# Fitting a helical minibinder to an ArsR family regulator

The site on this bacterial ArsR family transcriptional regulator posed a mixed chemical problem. Its helices presented leucine, valine, methionine and phenylalanine side chains alongside arginines and glutamates, so a binder had to cover a greasy surface without stranding the neighbouring charges away from water.

Target sequence: MESATATRMFEALSSPVRLAVFRRLVREGPEGMVASAIAEALDLPPTNLSFHLKNLSQAGLVSATQEGRFQRYRAHVEVMVELISYLAEDCCAGAFEQCIELPLPTAPGRRRSTTRPARPVTRPTR

The starting binder had 78 residues in three helices: MSEERRRQLRELQRKMTRPIERLERALARQGVPDAEERERIIRARAELFLDLLEAVAQGKYDVEAIIERFDRAERRRQ

All structures and effects on binding described here were computed rather than measured, and are best taken as plausible guesses. Each design was made from the best one so far, called the template, and compared with it. Substitutions were always in the binder.

## 1. Positions 22, 48 and 53

The first design had isoleucine in place of Arg22, histidine in place of Leu48 and isoleucine in place of Leu53. Leu48, on helix 2, lay against the target's Phe22, Arg23, Met80 and Ile84. Arg22 only grazed target Ala88 and Glu89, and Leu53 had no lasting contact.

Predicted affinity fell sharply, and the binder could no longer be placed with confidence. A polar histidine in a largely hydrophobic patch was the likeliest cause, although the three substitutions were not separated.

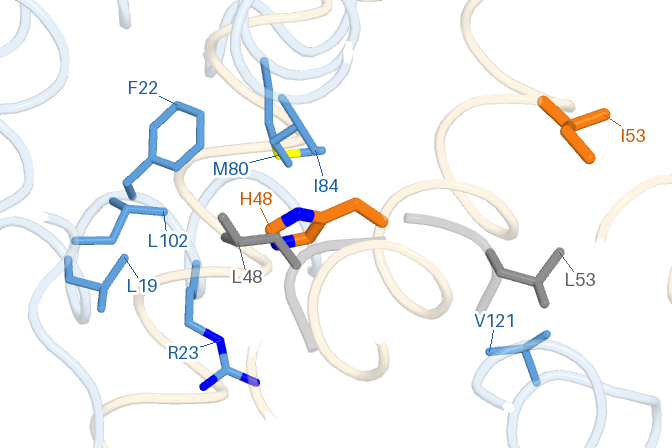
Histidine in place of Leu48 and isoleucine in place of Leu53, overlaid on the template's pose, with old side chains gray, new ones orange and target residues, including Phe22, Met80 and Ile84, blue. These views use one predicted model apiece and draw its polar contacts as dashes; the text counts only contacts that most of the models share.

## 2. Position 60

Arginine went in place of Lys60, a loop residue that hydrogen-bonded to the backbone of target Arg27 and rested against target Gly29.

The result was a large predicted loss, with no reliable binding geometry. Since the charge was preserved, the broad guanidinium group may have fitted poorly where lysine's compact amine had met the backbone.

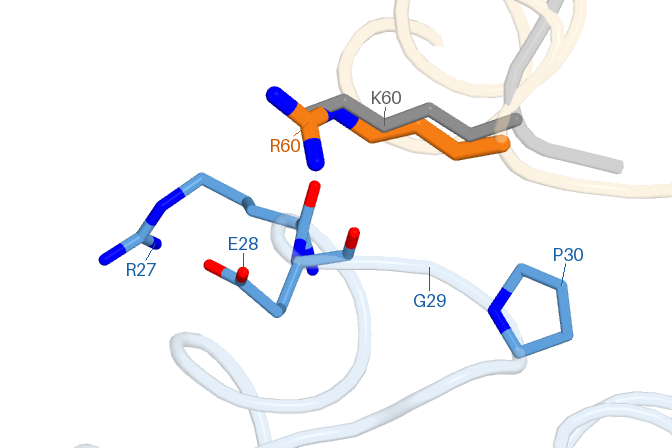
Arginine in place of Lys60, overlaid on the template's pose beside target Arg27, Glu28, Gly29 and Pro30.

## 3. Position 39

This design carried methionine in place of Glu39, a helix 2 residue with no consistent partner on the target.

Predicted binding was greatly reduced. The methionine found no partner either, while the binder shifted and brought its Pro19 against target Ala88. The contacts did not explain the loss.

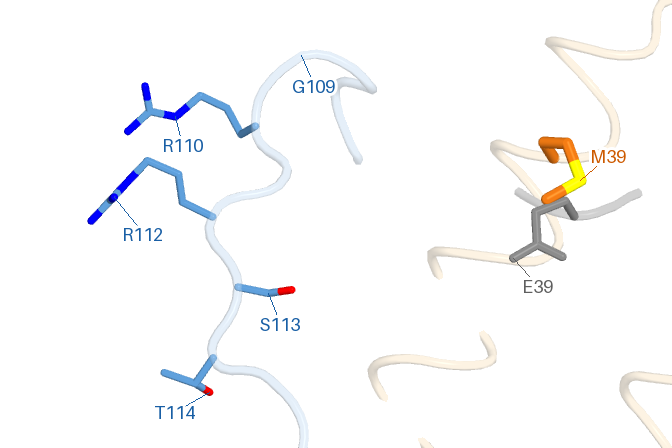
Methionine in place of Glu39, with target Arg110, Arg112 and Ser113.

## 4. Positions 13, 40 and 76

Arginine in place of Gln13 came with glutamine in place of Arg40 and histidine in place of Arg76. Gln13 had no regular contact, whereas Arg40 leaned on target Leu104 and Arg76 formed a salt bridge with target Glu82.

Predicted affinity fell. None of the new side chains engaged the target, and the binder moved, its Pro19 again meeting target Ala88. Losing either arginine's contact could have contributed.

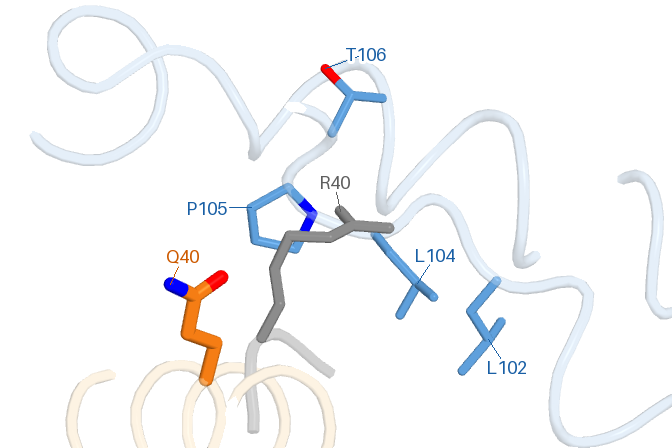
Glutamine in place of Arg40, with target Leu102, Leu104, Pro105 and Thr106.

## 5. Position 20

On helix 1, leucine was put in place of Ile20, which just brushed target Ile84.

This gave a large predicted gain, and the design became the template. Leu20 touched target Ile84 just as lightly, so direct contact did not account for the result. The binder did shift, and leucine, which suits a helix better than β-branched isoleucine, may have changed how its helices settled together.

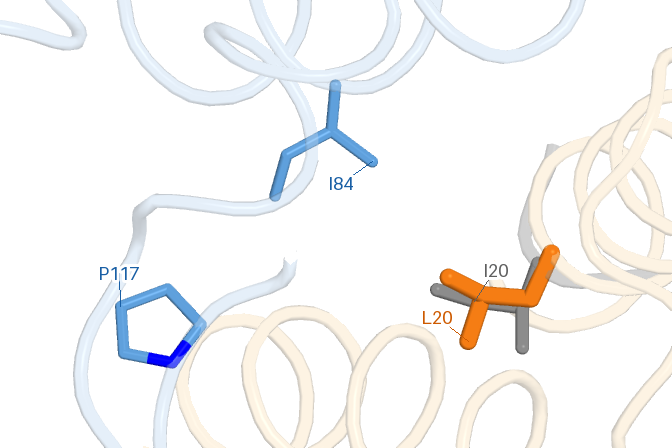
Leucine in place of Ile20, with target Ile84 and Pro117.

## 6. Position 51

Next came glutamine in place of Asp51, which lay against the target's Arg23 and Arg27 and formed salt bridges with both.

Predicted affinity dropped steeply, and no dependable arrangement of the complex emerged. Glutamine can form hydrogen bonds, but its neutral amide presumably could not replace a negative charge between these arginines.

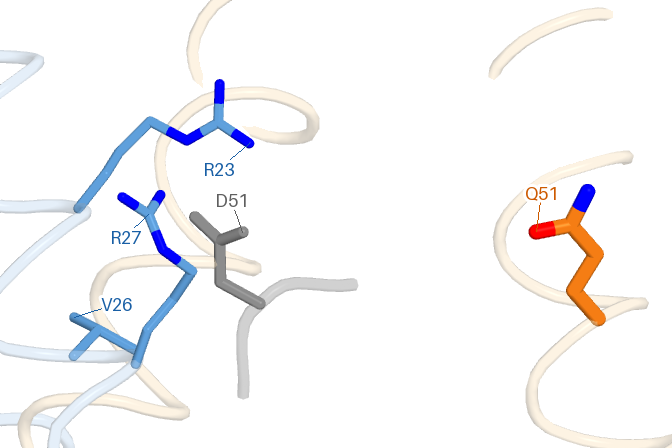
Glutamine in place of Asp51, overlaid on the template's pose beside target Arg23, Val26 and Arg27.

## 7. Position 45

Tryptophan was tried in place of Arg45. The arginine contacted the target's Ile84 and Leu102 and hydrogen-bonded to the backbone of its Cys99.

Predicted binding was essentially unchanged, and the template stayed. The indole lay against target Met80, Leu83 and Ile84. As the binder moved, its Pro19, Leu20 and Leu23 closed on target Ile84, while its Leu48 left that residue and its Ile41 left target Ile100. The new hydrophobic contacts may simply have offset those given up.

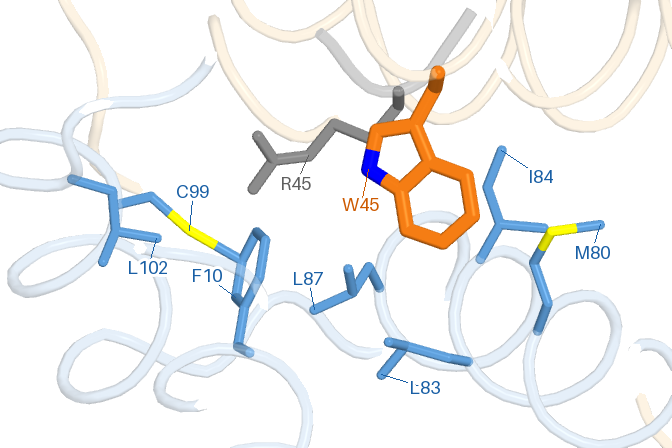
Tryptophan in place of Arg45, with target Met80, Leu83, Ile84, Cys99 and Leu102.

## 8. Positions 33, 42 and 45

This design combined leucine in place of Pro33, valine in place of Ile42 and alanine in place of Arg45. Of the old residues, only Arg45 consistently reached the target, at Ile84, Cys99 and Leu102.

Predicted affinity rose, and all three substitutions entered the template. Ala45 kept the contact with target Ile84, while Leu33 and Val42 had no steady partners. Helix 2 resettled, with Ile41 moving from target Ile100 to Phe10, Leu48 exchanging target Ile84 for Leu19, and Glu47 lying against target Arg23. A small residue at 45 may have allowed this seating, but its share of the gain was not isolated.

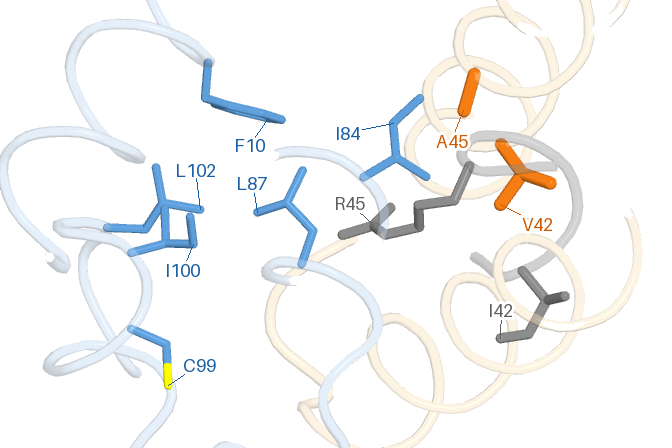
Alanine in place of Arg45 and valine in place of Ile42, with target Phe10, Ile84, Cys99 and Ile100.

## 9. Position 73

On helix 3, leucine went in place of Ala73, which made only glancing contact with target Val81 and Ser85.

Predicted affinity held level, so the substitution was not kept. Leu73 reached target Val81 and Glu82, and in the shifted complex the binder's Gln30, Val32 and Leu33 met target Gly94, Glu97 and Leu104, respectively. However, binder Tyr61 lost its hydrogen bond to the backbone of target Val26, perhaps cancelling any benefit.

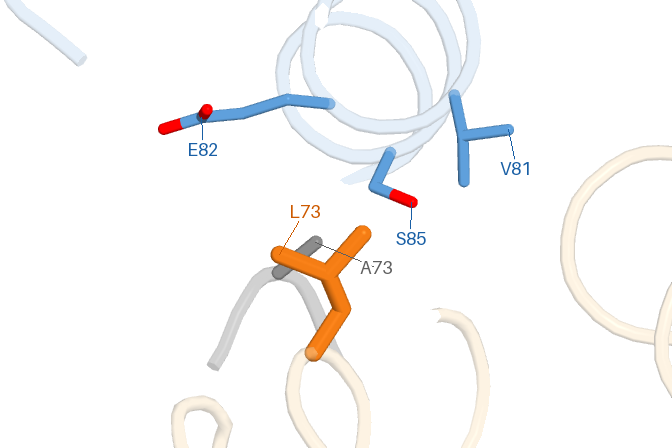
Leucine in place of Ala73, with target Val81, Glu82 and Ser85.

## 10. Position 51

Here tryptophan stood in place of Asp51, which in the template still paired with target Arg23 and Arg27.

The predicted loss was large, and the binder's position became uncertain. Aromatic rings can stack against arginine, but a bulky, uncharged indole was apparently no substitute for the carboxylate.

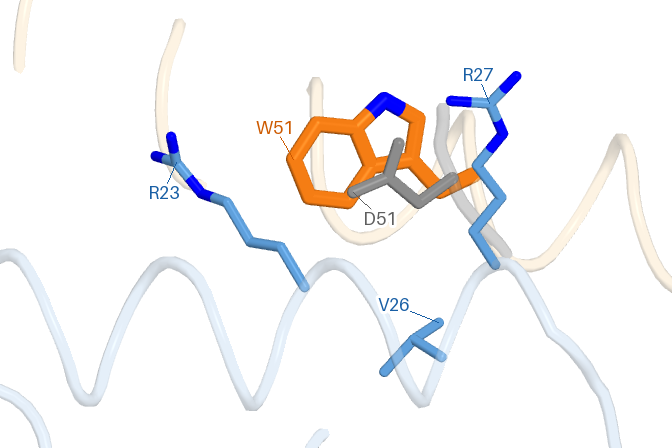
Tryptophan in place of Asp51, with target Arg23, Val26 and Arg27.

## 11. Position 51

Proline was then put in place of Asp51, opposite the same target arginines.

Predicted binding was strongly reduced. Pro51 touched target Arg23, Val26 and Arg27 but could form no salt bridge. Binder Glu54 picked one up with target Arg27, while binder Glu47 traded its own with target Arg23 for a backbone hydrogen bond, and contacts with target Phe10 and Leu19 disappeared. Proline may also have strained the helix, but the simplest explanation for all three replacements was the missing charge.

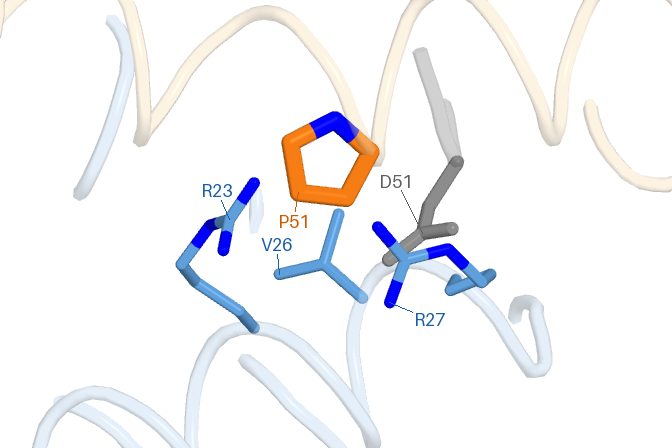
Proline in place of Asp51, with target Arg23, Val26 and Arg27.

## 12. Position 69

This design had valine in place of Arg69, a helix 3 residue that lay alongside target Glu78 without forming a salt bridge.

Predicted binding improved, and Val69 was carried forward in the template. The valine touched both Glu78 and Val81 of the target, and the binder shifted so that its Arg72 paired with that glutamate. Binder Gln30 gained target Gly94, binder Leu52 exchanged target Met80 for Val26, and binder Lys60 drew away from target Gly29. The gain plausibly came from a better division of labour, with valine covering nonpolar surface and another arginine meeting the charge.

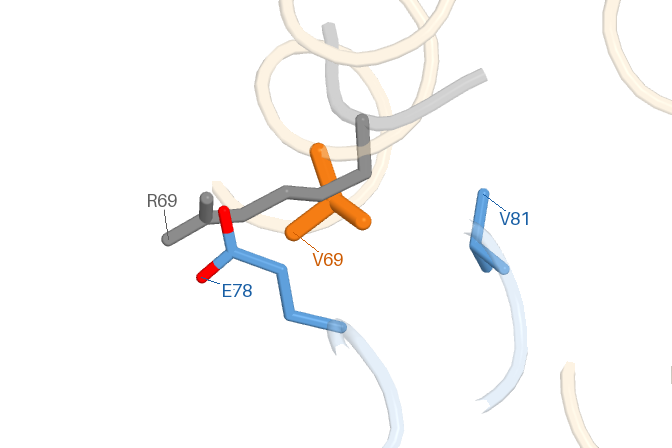
Valine in place of Arg69, with target Glu78 and Val81.

## 13. Position 44

Methionine was introduced in place of Ala44, which scarcely reached target Leu19 from helix 2.

There was no appreciable predicted gain or loss, and the template was retained. Met44 extended to target Phe10 and Leu19. The binder also moved, its Leu52 regaining target Met80 and its Leu48 losing target Arg23. The longer side chain seemed to rearrange the packing without improving it.

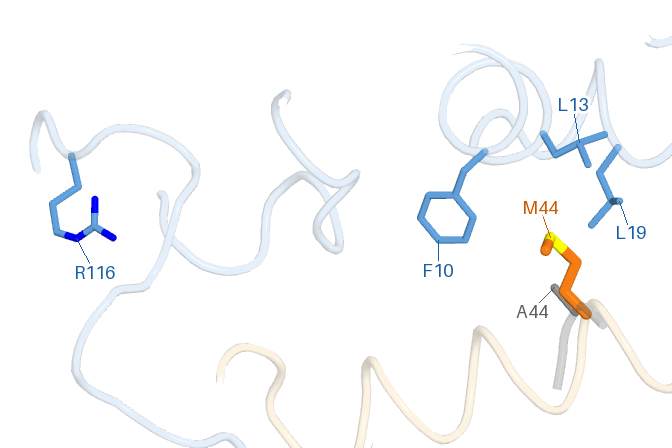
Methionine in place of Ala44, with target Phe10, Leu13 and Leu19.

## 14. Position 22

Tyrosine went in place of Arg22, a helix 1 residue in marginal contact with target Ala88.

Predicted affinity fell. The ring settled against that alanine, but the binder shifted and its Gln30 lost target Gly94. So small a partner may have offered too little to repay the movement, though the contacts gave no firm explanation.

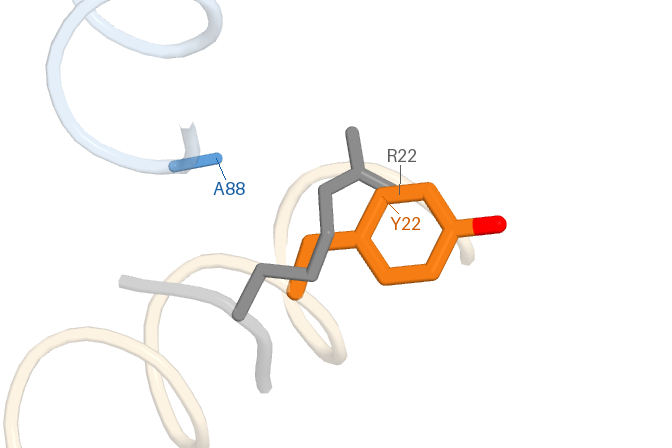
Tyrosine in place of Arg22, with target Ala88.

## 15. Position 73

Leucine in place of Ala73 came up again, now on the template containing Val69. The alanine still only skimmed target Val81 and Ser85.

Once more predicted binding was about the same, and alanine stayed. Leu73 contacted target Val81 and Glu82, binder Glu37 and Asp51 reached target Thr106 and Val26, respectively, and binder Leu52 moved from target Val26 to Met80. On both templates, this position appeared to accept extra bulk without profiting from it.

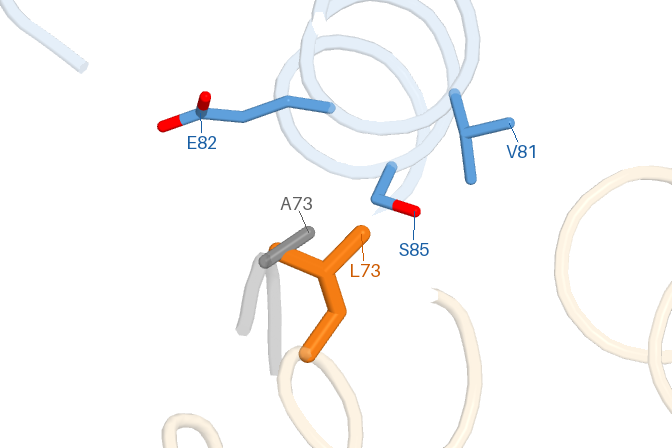
Leucine in place of Ala73, beside target Val81, Glu82 and Ser85.

## 16. Position 68

Arginine in place of Glu68 reversed a charge on helix 3, at a position with no sustained target contact.

Predicted affinity hardly moved, and the template stood. Arg68 did not engage the target either, probably because it faced solvent. Elsewhere, binder Gln30 lost touch with target Gly94.

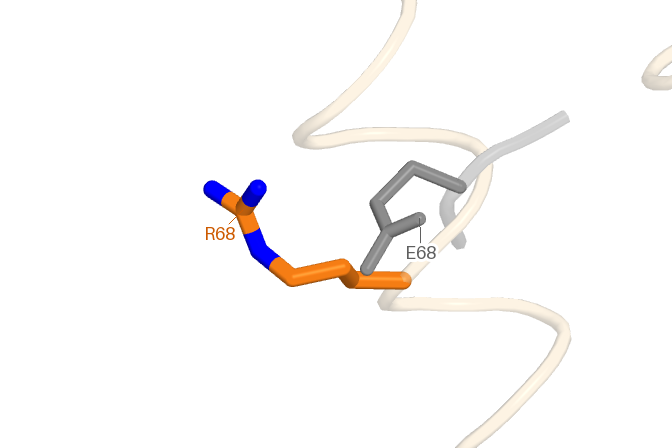
Arginine in place of Glu68, with no target residue near enough to be drawn.

## 17. Position 49

Methionine was put in place of Phe49, whose ring covered the target's Met80, Val81 and Ile84.

The design was about level in predicted binding and was not adopted. Met49 retained only target Ile84, and binder Gln30 again lost target Gly94. A flexible hydrophobic side chain apparently sufficed here, even with less coverage.

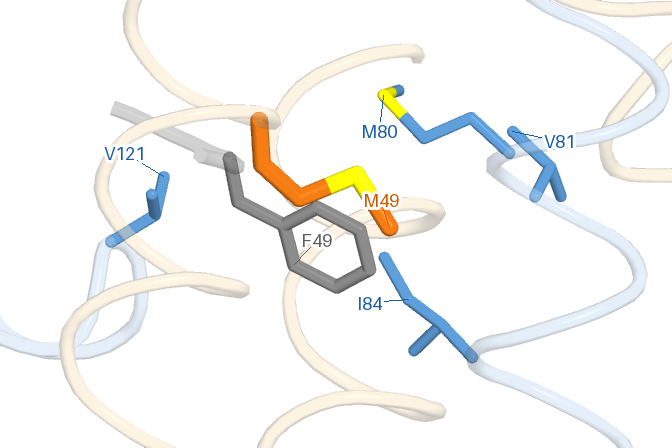
Methionine in place of Phe49, with target Met80, Val81 and Ile84.

## 18. Positions 24, 32 and 44

Aspartate in place of Glu24 was combined with leucine in place of Val32 and methionine in place of Ala44. Glu24 had no regular partner, Val32 rested on target Glu97, and Ala44 lightly touched target Leu19.

Predicted affinity was effectively unchanged, and none of the three was kept. Asp24 remained unengaged, Leu32 only grazed target Phe96 and Glu97, and Met44 again reached target Phe10 and Leu19. The binder shifted, bringing its Leu52 to target Met80. Since Met44 alone had been neutral, the other two together probably did little.

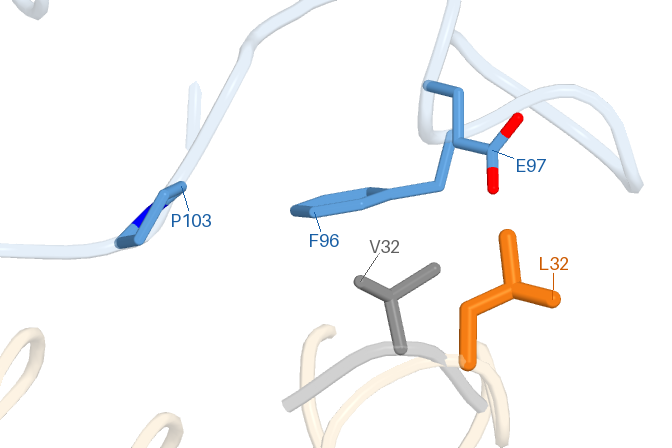
Leucine in place of Val32, with target Phe96, Glu97 and Pro103.

## The resulting binder

The best design overall was design 12: MSEERRRQLRELQRKMTRPLERLERALARQGVLDAEERERIVRAAAELFLDLLEAVAQGKYDVEAIIEVFDRAERRRQ

It carried leucine in place of Ile20, leucine in place of Pro33, valine in place of Ile42, alanine in place of Arg45 and valine in place of Arg69. Its predicted gain over the start was large, and its interface was modelled with confidence.

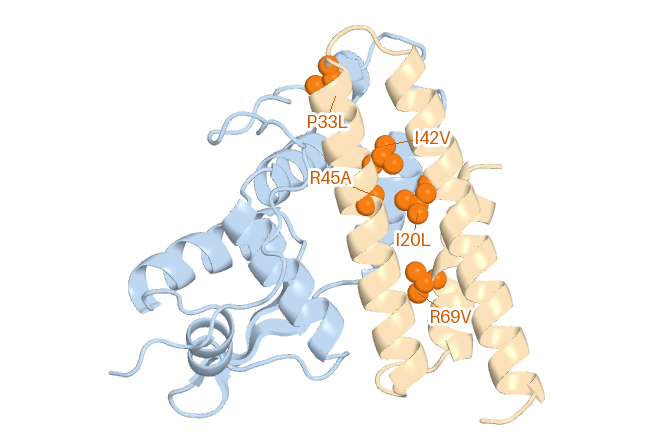
The whole final complex, with the target pale blue, the binder pale orange and the side chains that differ from the start as orange spheres.

## What this target wants from a binder

The predictions favored a hydrophobic face on binder helix 2, with Ile41, Ala45, Leu48, Phe49 and Leu52 covering the target's Phe10, Leu19, Phe22, Val26, Val77, Met80, Val81 and Ile84. Beside it, the clearest preference was for a negative charge at binder position 51, opposite target Arg23 and Arg27, with binder Glu47 in support. In the following loop, the binder's Lys60 and Tyr61 hydrogen-bonded to the target backbone, and lysine was strongly preferred to arginine.

On binder helix 3, the predictions favored a compact hydrophobic residue at 69 against target Val81, with Arg72 and Arg76 meeting target Glu78 and Glu82. They also favored leucine at binder position 20, and Ala45 in company with Leu33 and Val42. Larger hydrophobic side chains at 44 and 73 added contact without a predicted gain.

The binder substitutions to avoid were uncharged residues at 51, arginine at 60, methionine at 39 and tyrosine at 22. Histidine at 48 and the loss of Arg40 or Arg76 were also suspect, although each was seen only alongside other substitutions.